Designing an antibody Fv against DNA-binding protein HU

Our target is HU, a bacterial DNA-binding protein, here from an unclassified member of the Solirubrobacterales.

Its sequence is: MALVGKDDLVREVAERSGLGVGEAKRAVEATLKAIEEQMSAGNEVRLTGFGKFSVSHREARMGRNPQTGETMQIAAKTVPRFSAGAELKKAVS

Our starting binder is an antibody Fv: VH: QVQLVETGGGLVQPGGSLRLSCEASEITISDYVMTWVRQAPGKGLEWVSLISISGNTDLSDSLKGRFTVSRDNSKNTMNLEMNSLRAGDTAVYYCARELFGRSYGMDVWGQGTTVTVSS VL: AIQLTQSPSSLSASVGDRVTITCQATHDIEGVLNWYQQKPGKAPKLLIYDASKLETGVPSRFSGSGFGTTFTFTISSLQPEDIATYFCHQAYESEKIFGPGTKVEIK

The site runs from a helix carrying Arg11 through Ser17, around a loop of Gly18, Leu19 and Gly20, into a helix carrying Val21 through Arg26. Binder residues are marked VH or VL and numbered sequentially along each chain; unmarked residues belong to the target. Each mutant is compared with the template, the best design so far. Every structure and effect here is computed, and none is measured.

What would you predict VH I53L does to target engagement? Probably nothing, and the template stays. In CDR-H2, VH Ile53 rests against Glu15 and shares a backbone hydrogen bond with it. Leucine keeps both contacts and also reaches Arg16. The two similar hydrophobic side chains seem to do the same job.

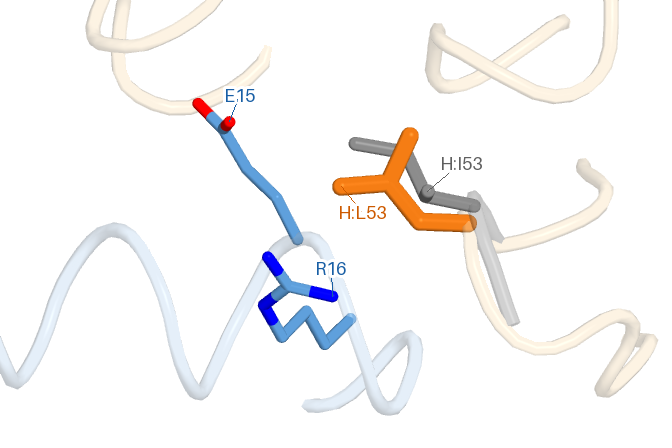
VH I53L beside target Glu15 and Arg16, with the old side chain gray, the new one orange and target residues blue. Each close-up shows one of several predicted models, with close polar atoms joined by dashes; the discussion ignores those that don't recur across predictions.

What binding outcome do you expect from VH N56I? It is likely impaired relative to the template. VH Asn56 hydrogen-bonds to the backbone of Ser17, whereas isoleucine can only lie against that residue. VH Ile53 gains a contact with Arg16, but nonpolar contact apparently does not repay the lost bond.

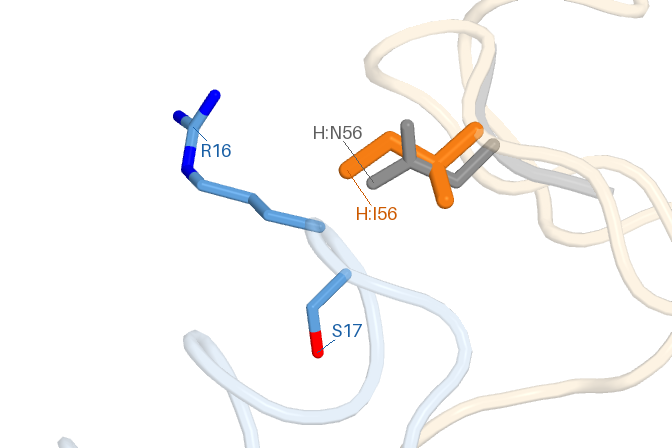
VH N56I with target Arg16 and Ser17.

Does VH S54D help, hurt or make no difference? It is predicted to help, and this mutant becomes the template. VH Ser54 bonds to the backbone of Arg16 through both its main chain and its hydroxyl. Aspartate keeps the main-chain bond and trades the other for close contact and a salt bridge with the arginine. Pairing a carboxylate with that positive charge plausibly explains the gain.

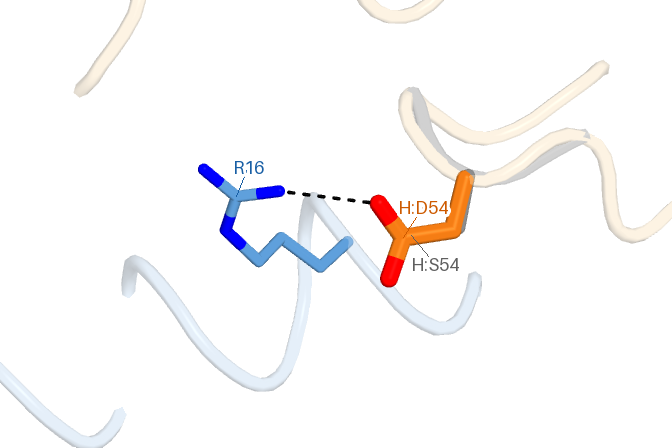
VH S54D with target Arg16.

If you try VH Y104G, what do you anticipate for binding? The prediction is a decline. In CDR-H3, VH Tyr104 lies across Ala14, Gly18, Leu19 and Val21, hydrogen-bonding to the backbone of Ala14, Gly18 and Leu19. Glycine makes no lasting contact, and VH Glu98 also loses touch with Glu15. Removing the side chain presumably leaves the turn between the helices uncovered.

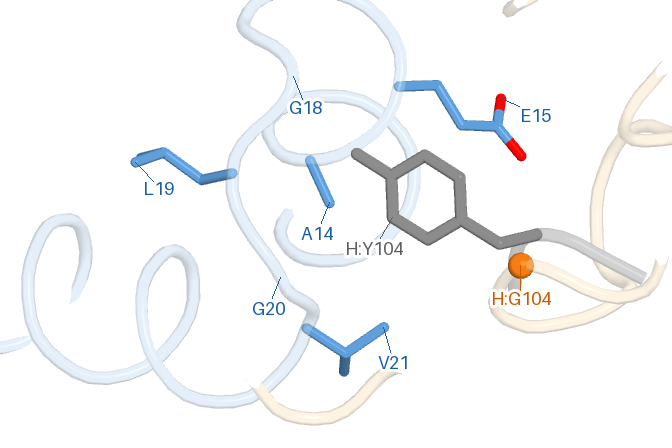
VH Y104G with target Ala14, Glu15 and Gly18 through Val21.

Does VL Y92I weaken or strengthen the association? It is predicted to weaken it greatly. In CDR-L3, VL Tyr92 forms backbone hydrogen bonds with Val21 and Gly22 and sits against Gly22. Isoleucine does the same, so the local contacts do not explain the result. Elsewhere, VH Asn56 loses its bond to Ser17 and VH Glu98 leaves Glu15, while VH Phe100 and VL Glu93 gain contacts. Perhaps the tyrosine supports the wider arrangement of loops in a way that branched isoleucine cannot.

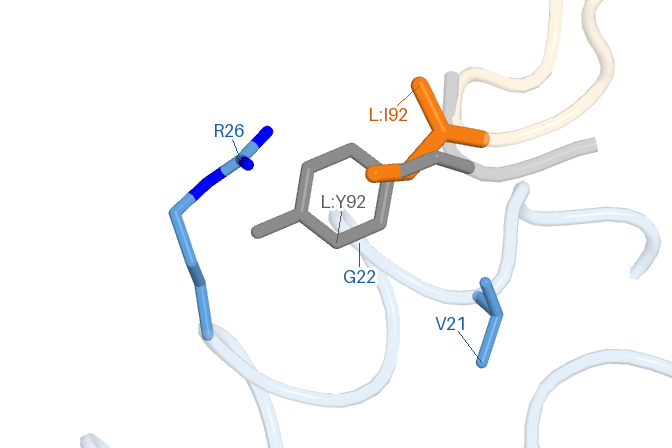
VL Y92I with target Val21, Gly22 and Arg26.

What do you predict for engagement with VH V33K? It is probably weaker. In CDR-H1, VH Val33 nestles against Glu15. Lysine might seem a natural partner for that acid, yet it forms no salt bridge and only grazes Ala14, Glu15, Gly18 and Leu19. VH Glu98 and VH Phe100 lose their packing against Glu15 and Glu12 respectively, and VH Tyr104 swaps a bond to the backbone of Ala14 for one to that of Arg11. The long side chain seems to unsettle its neighbors.

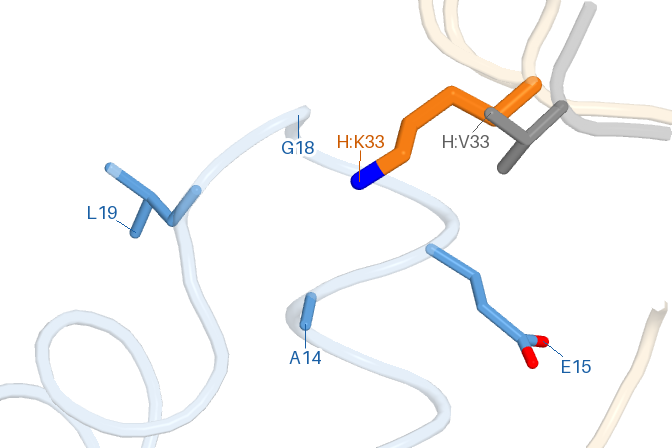
VH V33K with target Ala14, Glu15, Gly18 and Leu19.

How should VH S52R compare with the template? Its predicted binding is severely impaired. VH Ser52 hydrogen-bonds to the backbone of Arg16 and tucks against Ser17. The mutant cannot be placed reliably on the target, so its contacts are unknown. We can only infer that arginine is too bulky here, or that its charge is unwelcome near Arg16.

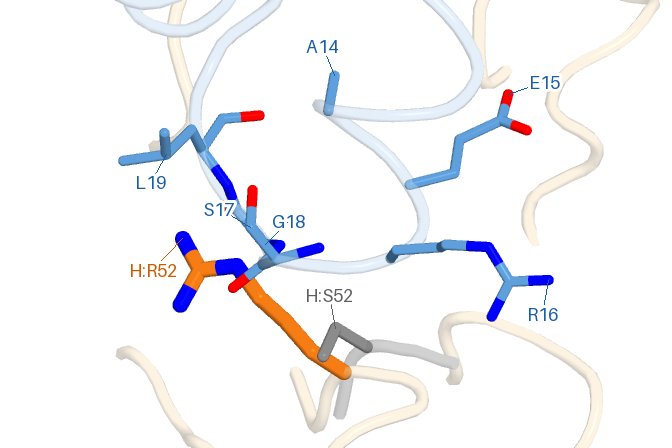
VH S52R laid onto the template's pose, with target Ala14 through Leu19.

Would you rate VH F100R helpful, harmful or neutral? It is helpful by prediction, and it joins VH S54D in the template. VH Phe100 presses its ring against Glu12 and Glu15. Arginine gives up that packing, and its only steady feature is its closeness to the like-charged Arg16, so the contacts do not explain the gain. A positive side chain may suit the nearby glutamates better than a nonpolar ring does, but this mutant shows no steady salt bridge to them.

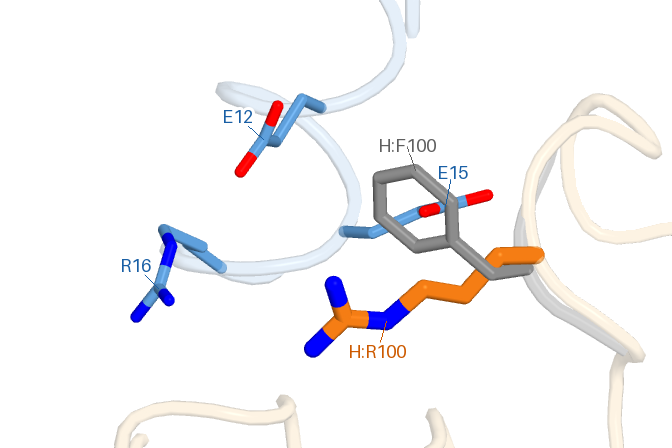
VH F100R with target Glu12, Glu15 and Arg16.

Suppose you try VH S103D: what happens to binding? We expect a decline. VH Ser103 hydrogen-bonds to Arg11, while aspartate meets Arg11 closely and forms a salt bridge. That looks favorable, so the contacts alone would mislead us. Possibly the carboxylate pays too much to shed its water, or is repelled by VL Asp50, which already pairs with Arg11. The serine stays.

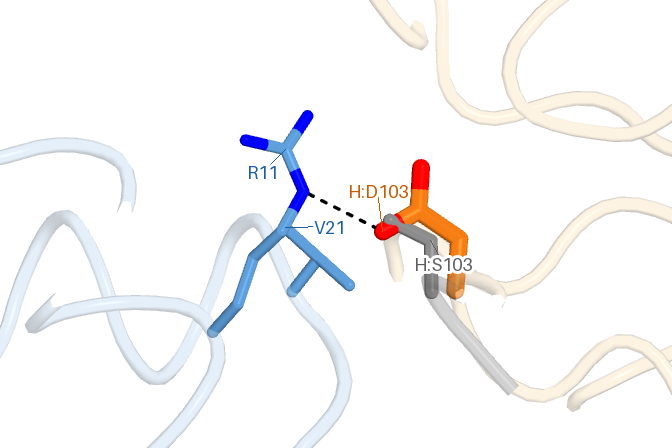
VH S103D with target Arg11 and Val21.

Does VH D31N strengthen the association or weaken it? It is predicted to do neither, and the template is kept. Neither aspartate nor asparagine at this CDR-H1 position holds a contact with the target, which is presumably why losing the charge matters so little.

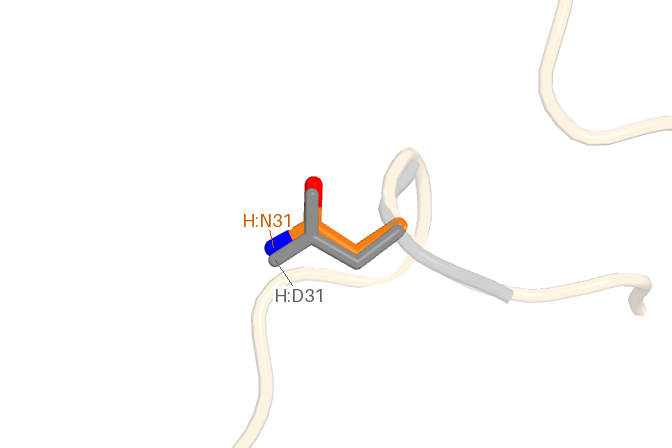
VH D31N, with no target residue close enough to draw.

What consequence do you predict for VL K96M? Engagement is probably far weaker. VL Lys96, in CDR-L3, donates a hydrogen bond to the backbone of Gly18. Methionine has a similar length but lacks the amino group; it makes no stable contact, and the binder shifts on the target. Carbonyl oxygens near the end of a helix are good partners for a positive donor, so the lysine may anchor the pose.

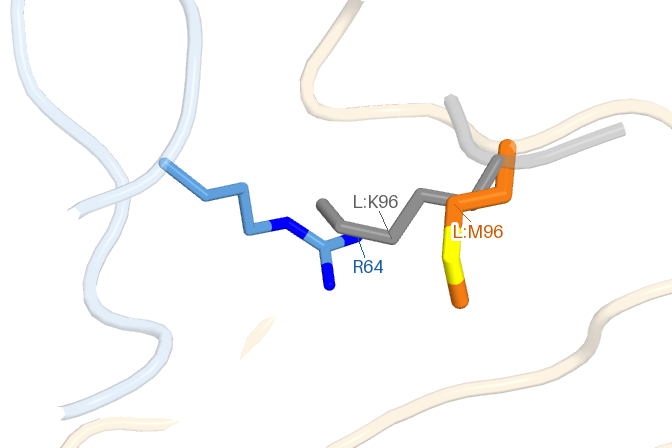
VL K96M with target Arg64, the old binder laid onto the new pose.

Where do you expect VL E93D to stand against the template? Its predicted binding is comparable, so the glutamate stays. VL Glu93 forms a salt bridge with Arg26 but also lies near the like-charged Glu23. The shorter aspartate loses both and merely brushes Gly20. The lost attraction and the relieved repulsion may cancel.

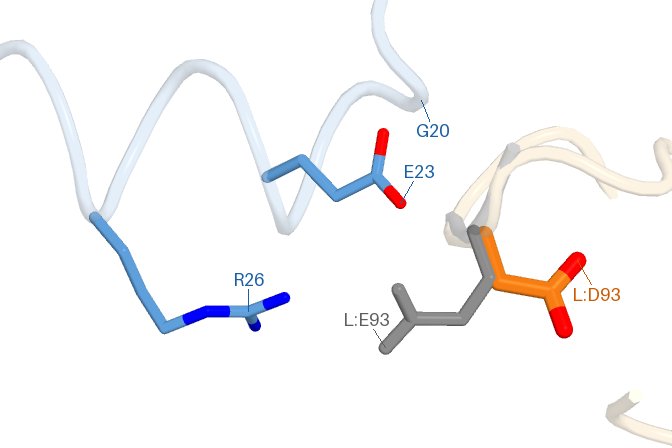
VL E93D with target Gly20, Glu23 and Arg26.

Is VH Y104F a help, a hindrance or neutral? It is predicted to be neutral and is not carried forward. Phenylalanine loses the tyrosine's hydrogen bonds and its contact with Gly18, but still covers Ala14, Leu19 and Val21. Set beside the glycine mutant, this suggests that the ring matters more than the hydroxyl, although a new bond from VL Ser94 to Glu23 may offer some compensation.

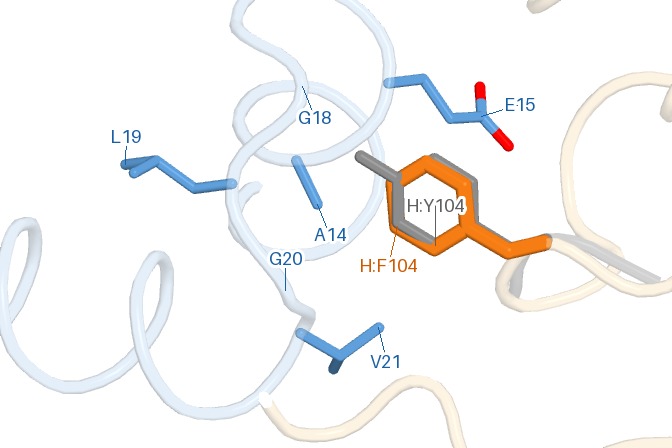
VH Y104F with target Ala14, Glu15 and Gly18 through Val21.

If you try VL S94N, what do you anticipate? There is essentially no change in predicted binding, and the template stands. VL Ser94 only skims Gly20 and Glu23. Asparagine hydrogen-bonds to the backbone of Gly20, and VH Arg100 gains a salt bridge with Glu15. Why these additions bring no benefit is not evident from the contacts.

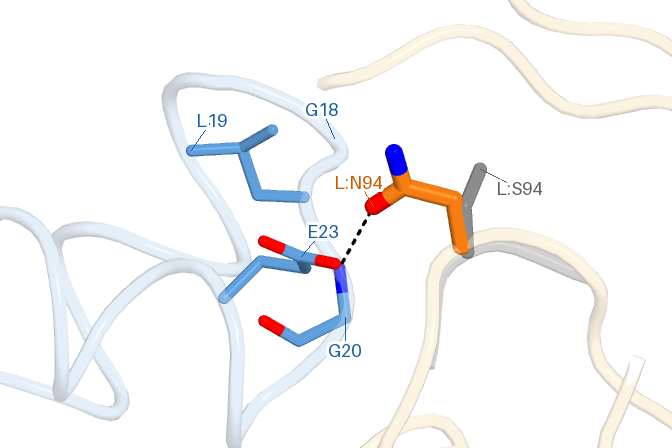
VL S94N with target Gly18, Leu19, Gly20 and Glu23.

Does VL K96Q weaken or strengthen the association? It is expected to weaken it greatly. The template's VL Lys96 bonds to the backbone of Gly18, whereas this mutant yields no trustworthy arrangement to inspect. Glutamine can donate hydrogen bonds, yet it fares badly, as methionine does. The position therefore seems to need lysine's charge, the reach of its amino group, or both.

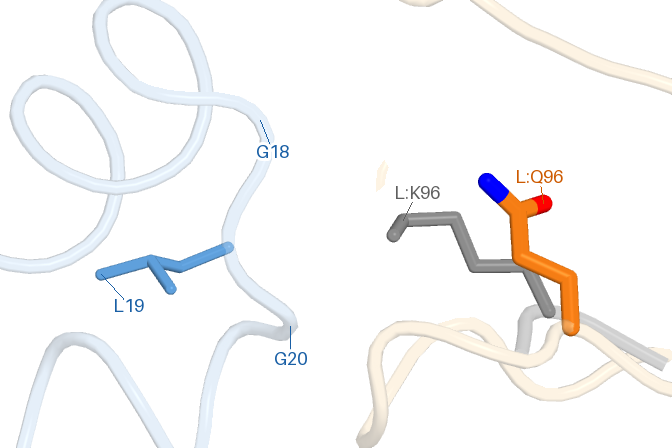
VL K96Q laid onto the template's pose, with target Gly18, Leu19 and Gly20.

The best design overall is VH S54D/F100R. It is predicted to bind far better than the start, with moderate confidence in the modelled interface.

Its sequence is: VH: QVQLVETGGGLVQPGGSLRLSCEASEITISDYVMTWVRQAPGKGLEWVSLISIDGNTDLSDSLKGRFTVSRDNSKNTMNLEMNSLRAGDTAVYYCARELRGRSYGMDVWGQGTTVTVSS VL: AIQLTQSPSSLSASVGDRVTITCQATHDIEGVLNWYQQKPGKAPKLLIYDASKLETGVPSRFSGSGFGTTFTFTISSLQPEDIATYFCHQAYESEKIFGPGTKVEIK

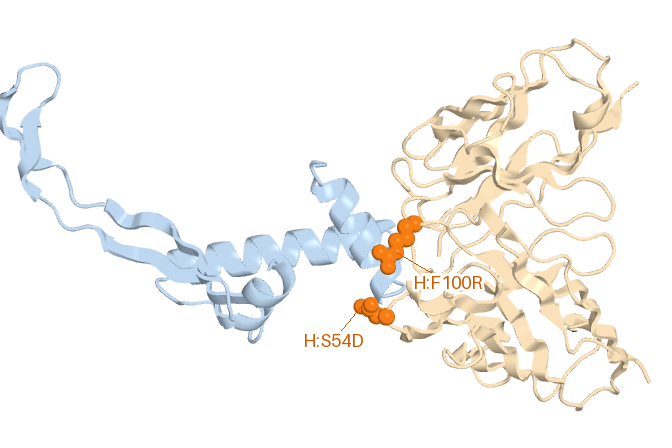
The whole final complex, with the target pale blue, the binder pale orange and the side chains of VH S54D/F100R as orange spheres.

So what does this target want from a binder? Along the helix carrying Glu15 and Arg16, the predictions favor aspartate at VH 54 to pair with Arg16, and arginine over phenylalanine at VH 100, for less certain reasons. They favor compact valine at VH 33 against Glu15, and small polar side chains, VH Ser52 and VH Asn56, to bond with the backbone where that helix ends. Around the loop, they favor an aromatic ring at VH 104, lysine at VL 96 reaching Gly18, and tyrosine at VL 92 beside Gly22. VH 31, VH 53, VL 93 and VL 94 tolerate the conservative changes tried.

The predictions argue against long positive side chains at VH 33 and VH 52, isoleucine at VH 56 or VL 92, removing the ring at VH 104, and neutral replacements for VL Lys96. They also disfavor aspartate at VH 103 despite its salt bridge, so each new charge has to be judged in its own surroundings.